Student: A phenylalanine stands out on a strand of this target, a bacterial HTH AsnC-type domain-containing protein.

The target reads: MLDDIDRHILSLLQENARLSIVDLASQVGLSATPCARRVKLLEERGVIRRHVSLLDATQVGLPVSVFISVTLERQTESTLRCFEEAVSSYPEVMECYLMTGTLDYMLRIVVPDLEAYQHFLLDRLTQIPGVANIQSSFALKQVQYKTALPLMGGASDEH

The starting minibinder reads: MEISAILVIEYIDLDDGESGGEVITFIRRGTPPEVIAVAREFFANPSLRLLSVEINHNIRRDDQ

Modelled complex:
């Protein structure tokens, strides 16, 4: 169970993971040692999964995002596993979800341009056994993208 | 293999950037290179505001 101090630590780290333990402790009202212990426990419990850098996709040459809906011919354990294993090997695939409703999977891919999308479609996605229907919707504008999960809704100002 | 693109657009007046208010849907079918070339032209056209671009592929099997 997360207490209010843990939630405050997580909120700060989600905005800036490069905060020193000293700075983090000061902001949440702890000395460095108990703050470091709380962070370590959050990591050991898997509440903090990992630390990464977020990149600007356009500046690294991957400005095109495509959301792809996939329907399989049959929803058997083997066809689902086959699809998931294939998709996990493709570096273009940023996200893949098994969906409720009429489609089986929703993917988001990033590519440099439409020619790269064509190659992904022809050389990767359509080659997976059991794929029946593919619908690709191109993202015209990324209006917002957030990684910080909303904790407590910002209700507490106390540290 | 054959795919289709559904492109939903508005025409833009280049002088003031205003839309004429008409939304038009274009459907193009063909091979992937043919359909992608059309989509690329729509993306590049300054007189168009793209509202939606969808590419569909229905993979047919022997029993169809």
């Amino acid at each position: 169970m997360l207490d209010d101090i843990d939630r405050h630590i997580l909120s700060l780290l989600q905005e800036n993971a490069r905060l020193s333990i000293v700075d983090l402790a000061s902001q949440v009202g702890l000395s460095a040692t108990p703050c470091a212990r709380r962070v370590k426990l959050l990591e050991e419990r898997g509440v903090i999964r990992r630390h990464v850098s977020l990149l600007d996709a356009t500046q690294v040459g991957l400005p095109v995002s495509v959301f792809i809906s996939v329907t399989l011919e049959r929803q058997t354990e083997s066809t689902l596993r086959c699809f998931e294993e294939a998709v996990s090997s493709y570096p273009e695939v940023m996200e893949c979800y098994l969906m409720t409703g009429t489609l089986d999977y929703m993917l988001r891919i990033v590519v440099p341009d439409l020619e790269a999308y064509q190659h992904f479609l022809l050389d990767r996605l359509t080659q997976i056994p059991g794929v029946a229907n593919i619908q690709s919707s191109f993202a015209l504008k990324q209006v917002q993208y957030k990684t910080a999960l909303p904790l407590m809704g910002g209700a507490s100002d106390e540290h | 293999m054959e795919i289709s693109a559904i492109l939903v657009i508005e025409y833009i007046d280049l002088d003031d950037g205003e839309s004429g208010g008409e939304v038009i849907t274009f459907i193009r079918r063909g091979t992937p290179p043919e359909v992608i070339a059309v989509a690329r032209e729509f993306f590049a056209n300054p007189s168009l505001r793209l509202l939606s671009v969808e590419i569909n592929h229905n993979i047919r099997r022997d029993d169809q």

How do they meet?

Tutor: The binder's third strand pairs with the strand carrying that residue, Phe138, while its helix lies against Leu114, Tyr117 and Gln118. Residues numbered up to 64 are the binder's here, and higher ones the target's. Every structure and outcome comes from computation, not an assay.

Student: Would V53T help or hurt the interaction?

Tutor: Help greatly, by prediction. Threonine is branched like valine and keeps the backbone hydrogen bond and packing with Phe138. Elsewhere, Glu54 and Asn56 gain hydrogen bonds to Ser137 and Asn133 while other contacts go, so the cause is unclear. This becomes the working design.

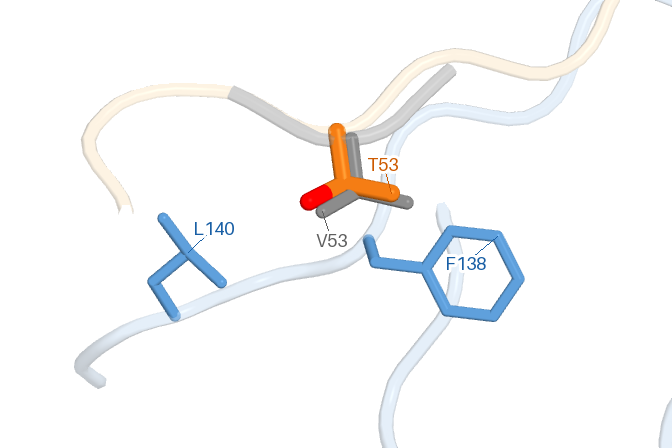
V53T beside Phe138 and Leu140, with the old side chain gray, the new one orange and target residues blue. Dashes in these pictures mark polar contacts in a single prediction; the description keeps to bonds found in a majority of the models.

Student: Does F43T with N58M disrupt association?

Tutor: Yes, severely in the model. The helix's Phe43 covers Leu114 and Phe138, whereas little threonine only grazes Leu114. Met58 forfeits the hydrogen bond to Asn133, and Leu50 leaves Leu140. Either substitution could be responsible.

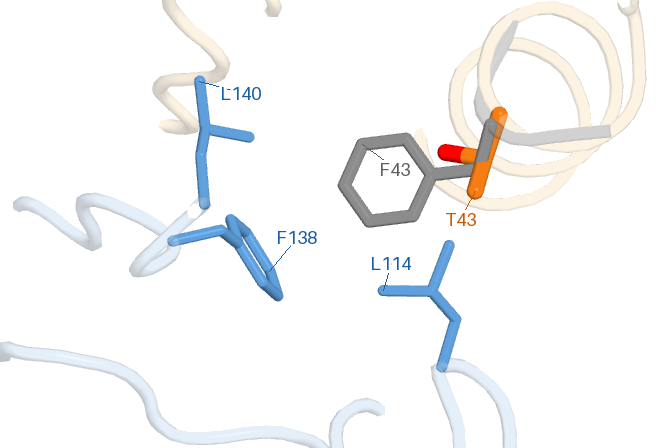
F43T with Leu114, Phe138 and Leu140.

Student: Does the M1P, T53V variant lose affinity?

Tutor: Yes, a large loss is predicted. Val53 keeps the Phe138 contacts, but Pro1 lacks methionine's light touch on Thr126 and Gln127. Ile3 also leaves Thr126, and His57 leaves Leu121. The substitutions' shares can't be separated.

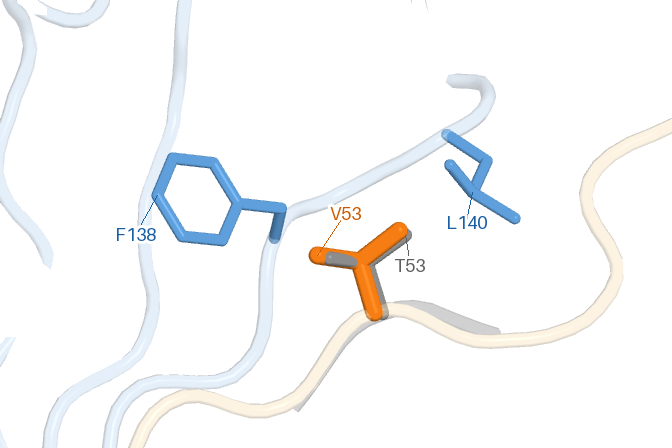
T53V with Phe138 and Leu140.

Student: What would you expect H57L to do to binding?

Tutor: Probably weaken it greatly. Leucine keeps this strand position's backbone bonds and Leu121 contact, yet Pro32, Pro33 and Ile3 lose their packing. Perhaps histidine's flat, polar ring seats the binder better.

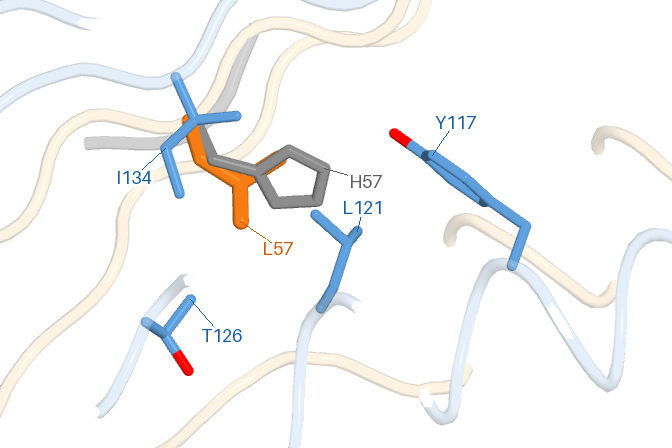
H57L among Tyr117, Leu121, Thr126 and Ile134.

Student: Does L51S with I55L gain or lose affinity?

Tutor: It loses predicted affinity. Position 51 only brushes Leu140 either way, and Leu55 keeps the Ser136 and Phe138 contacts while adding Tyr117. The contacts don't explain the loss.

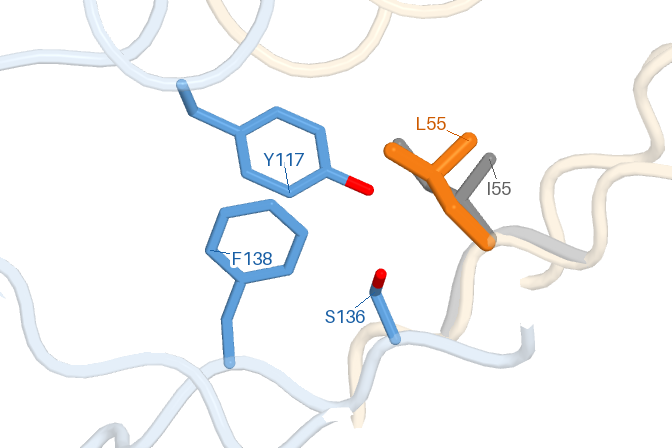
I55L with Tyr117, Ser136 and Phe138.

Student: Judge A5S with N56E: does binding drop?

Tutor: No, computed binding climbs. Position 5 stays off the interface, while the longer Glu56 keeps the Asn133 hydrogen bond and reaches Gln135. His57 gains a hydrogen bond to Tyr117 but loses one to Asn133. Neither substitution earns sole credit, and both enter the working design.

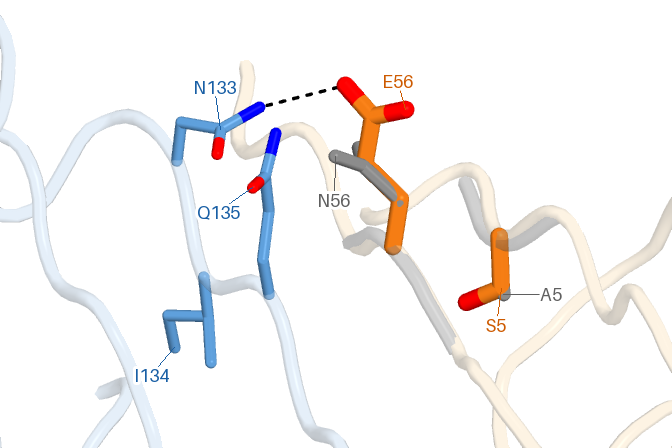
N56E and A5S, with Asn133, Ile134 and Gln135.

Student: Would R40K with I55Q help or hurt?

Tutor: Hurt badly, the model says. Lys40 turns light helix contacts into Leu114 packing and a Glu115 salt bridge, and Gln55 keeps isoleucine's contacts, but Pro33 leaves Gln118. Burying an amide beside Phe138 might be costly, though that isn't isolated.

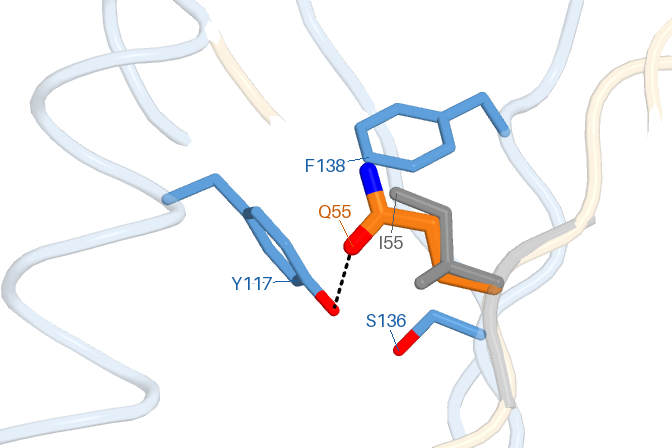
I55Q with Tyr117, Ser136 and Phe138.

Student: Does L51E with I59K disrupt association?

Tutor: Yes, predicted association suffers greatly, with no reliable placement of the binder. Leu51 is marginal, but Ile59 nestles among Thr126, Val131, Ala132 and Ile134. That largely nonpolar pocket plausibly rejects a charge, though Glu51 may contribute.

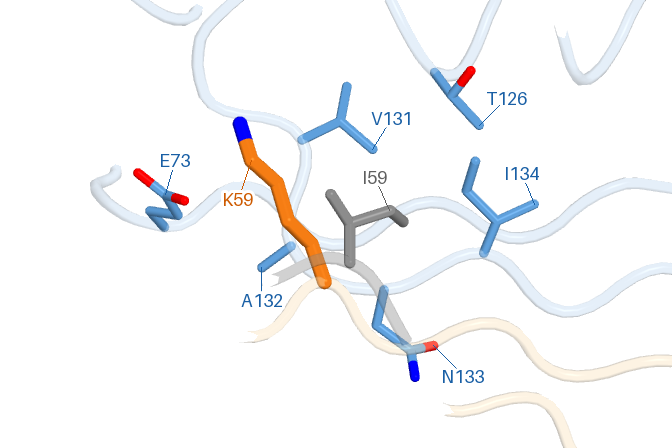
I59K with Glu73, Thr126, Val131, Ala132, Asn133 and Ile134.

Student: Does the L50Q, E54A variant lose affinity?

Tutor: Yes, heavily by prediction, and its docking is uncertain. Glutamine replaces a greasy partner for Leu140, and alanine cannot make Glu54's hydrogen bond to Ser137. Either change could loosen the strand.

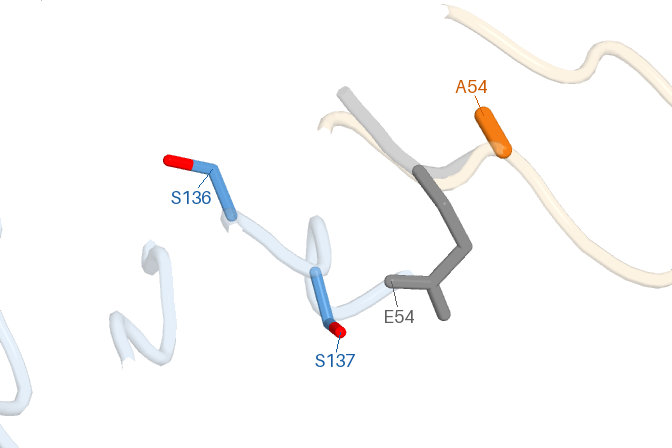
E54A, laid onto the earlier design's pose, with Ser136 and Ser137.

Student: What should R49E with T53V do to binding?

Tutor: Probably strengthen it. Position 49 has no lasting target contact with either charge, Val53 holds Phe138 as threonine does, and Phe43 gains Leu140. Why this pair helps is unclear, but valine at 53 is evidently no consistent liability. The working design takes both.

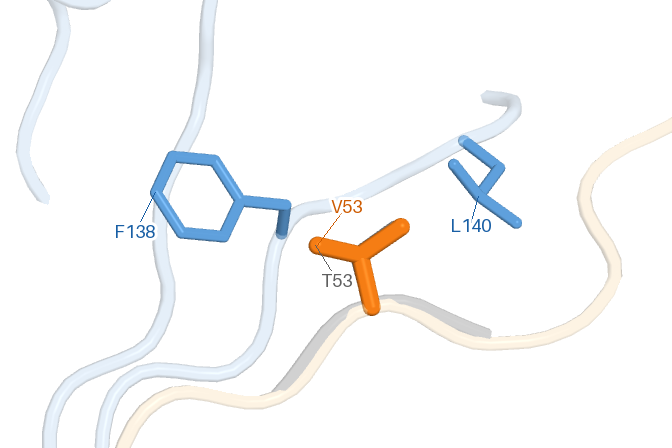
T53V beside Phe138 and Leu140.

Student: Tell me whether I55T gains or loses affinity.

Tutor: Neither; predicted affinity is about unchanged. Threonine keeps the Ser136 backbone bond and trades Phe138 packing for a hydrogen bond to Tyr117, perhaps an even exchange. Ile55 stays.

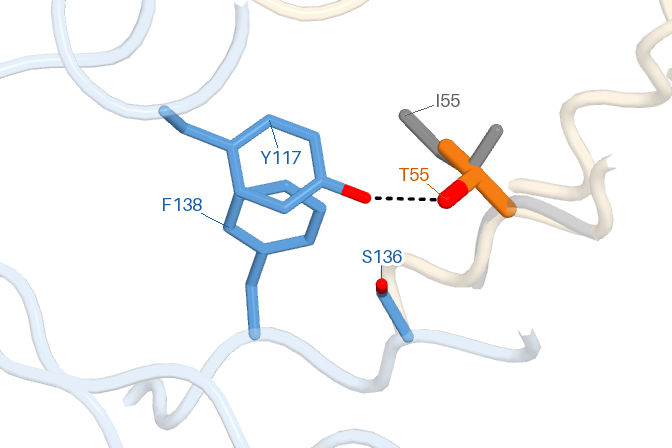
I55T with Tyr117, Ser136 and Phe138.

Student: Judge S52G: does binding drop?

Tutor: No, it holds steady in the model. Serine and glycine both merely skim Leu140, so there seems little to lose. The working design keeps serine.

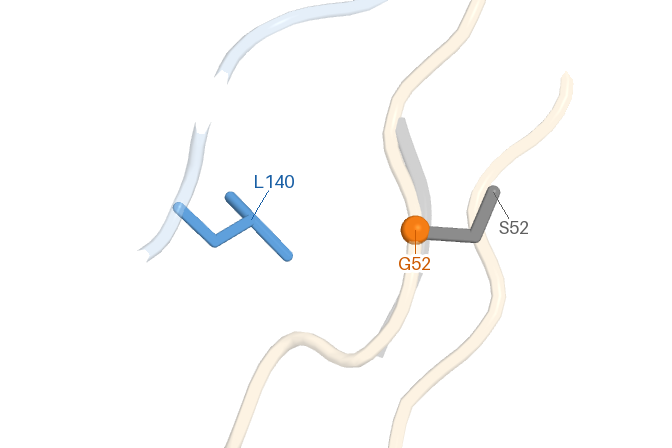
S52G near Leu140.

Student: Would I55F help or hurt?

Tutor: Neither, really, as computed. The ring keeps isoleucine's contacts and adds Tyr117, while Met1 leaves Thr126 and Leu50 leaves Leu140. The bulk apparently fits without net benefit, and it isn't adopted.

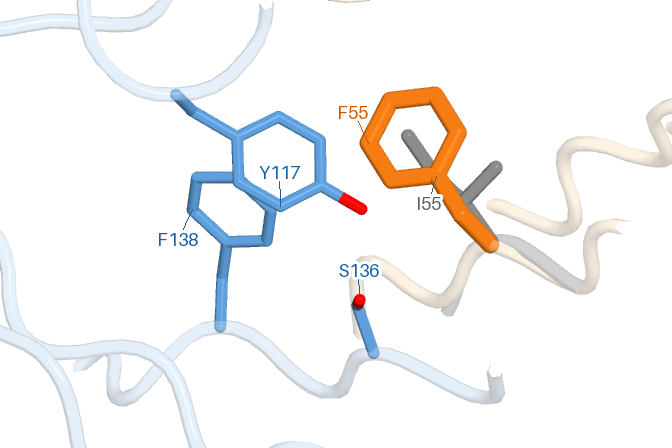
I55F with Tyr117, Ser136 and Phe138.

Student: Does M1N with A39Y disrupt association?

Tutor: Yes, the model has it weakening. Asn1 loosens the Thr126 contact. Tyr39 covers Leu114 and Phe138, where alanine only skims Leu114, but Phe43 loses both, along with Leu140. The two rings seem to compete for one patch.

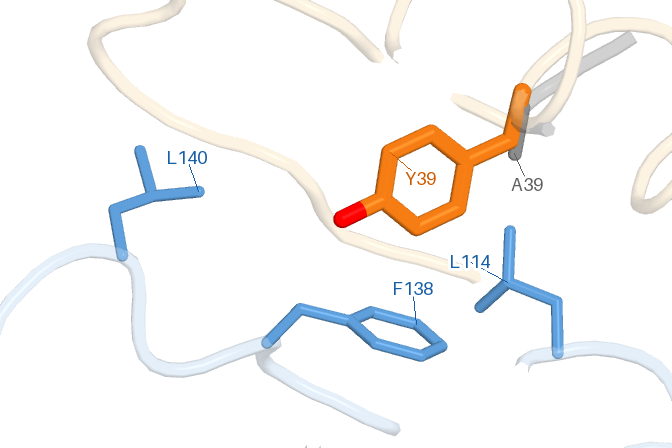
A39Y with Leu114, Phe138 and Leu140.

Student: Does the P33R, Q64N variant lose affinity?

Tutor: No, predicted affinity is roughly preserved. In the helix, Arg33 keeps Gln118 and reaches Leu122, while the shorter Asn64 drops the tail's hydrogen bond to Glu73. These may cancel or simply matter little. Neither is kept.

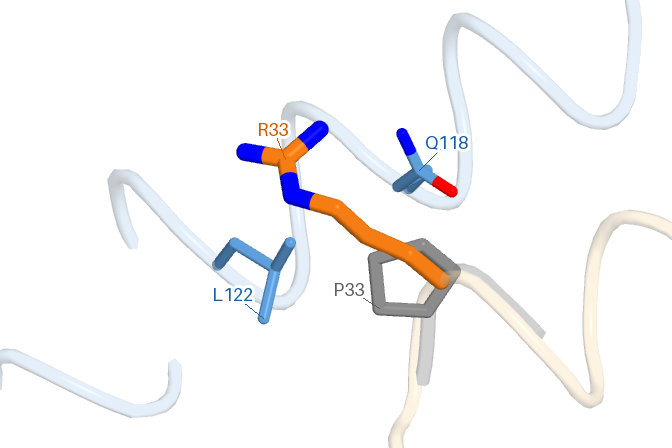
P33R with Gln118 and Leu122.

Student: What do you expect from H57M with R61L?

Tutor: Probably far weaker binding, with no dependable modelled arrangement. Methionine cannot reproduce His57's hydrogen bond to Tyr117, nor leucine the bonds from Arg61 to the backbone of Thr126, Ile128 and Val131. Either loss might be decisive.

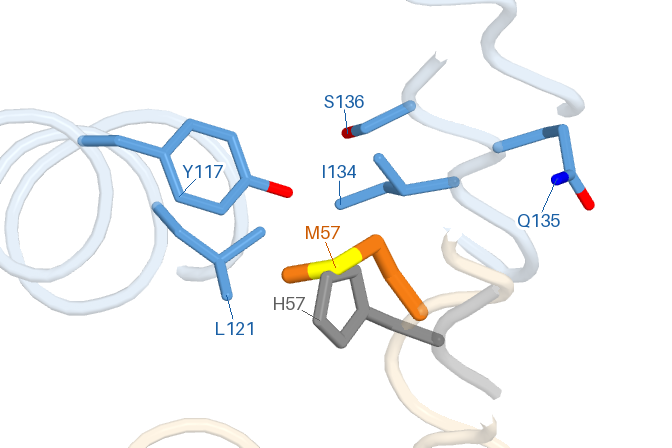
H57M, laid onto the earlier design's pose, with Tyr117, Leu121, Ile134, Gln135 and Ser136.

Student: Does E56D with H57Y gain or lose affinity?

Tutor: Neither, by prediction. The shorter Asp56 misses Asn133, but Tyr57 preserves the Tyr117 hydrogen bond and the packing against Leu121 and Ile134. That fits a preference for a polar ring at 57. The working design stands.

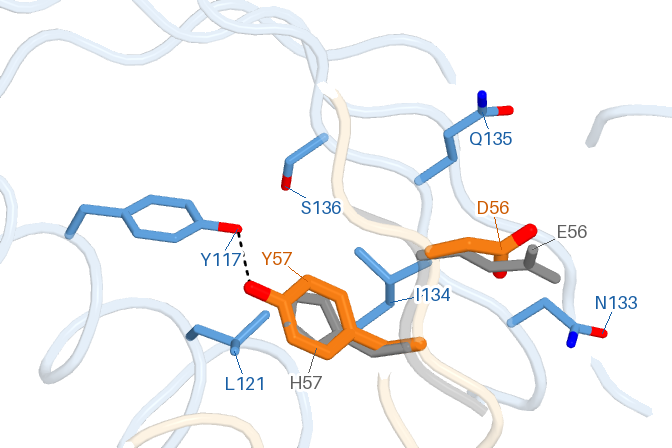
H57Y and E56D with Tyr117, Leu121, Asn133, Ile134, Gln135 and Ser136.

Student: Which design is best overall?

Tutor: The one carrying A5S, R49E and N56E, with position 53 back to valine. Its interface is confidently modelled, and it is predicted to bind far better than the start.

Its sequence is: MEISSILVIEYIDLDDGESGGEVITFIRRGTPPEVIAVAREFFANPSLELLSVEIEHNIRRDDQ

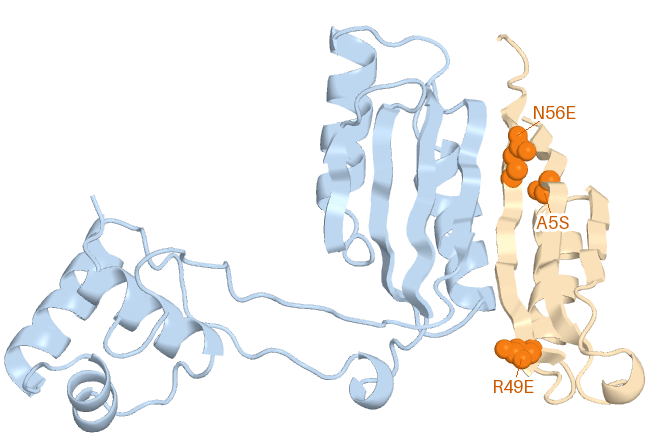
The final complex, target pale blue and binder pale orange, with side chains that differ from the start as orange spheres.

Student: So what does this target want?

Tutor: The predictions favor a strand paired through binder positions 53, 55, 57 and 59 with the target's Phe138, Ser136, Ile134 and Ala132. Position 53 takes valine or threonine, and 55 takes isoleucine, threonine or phenylalanine. Position 57 suits a ring that can hydrogen bond to Tyr117.

Mostly on evidence from paired substitutions, they also favor nonpolar Ile59 and Leu50, Phe43 over Leu114, Phe138 and Leu140, and hydrogen bonding from Glu54, Glu56, Asn58 and Arg61. They argue against leucine at 57 and, less certainly, against charge at 59, glutamine at 55, proline at 1, and shrinking Phe43 or crowding it from 39.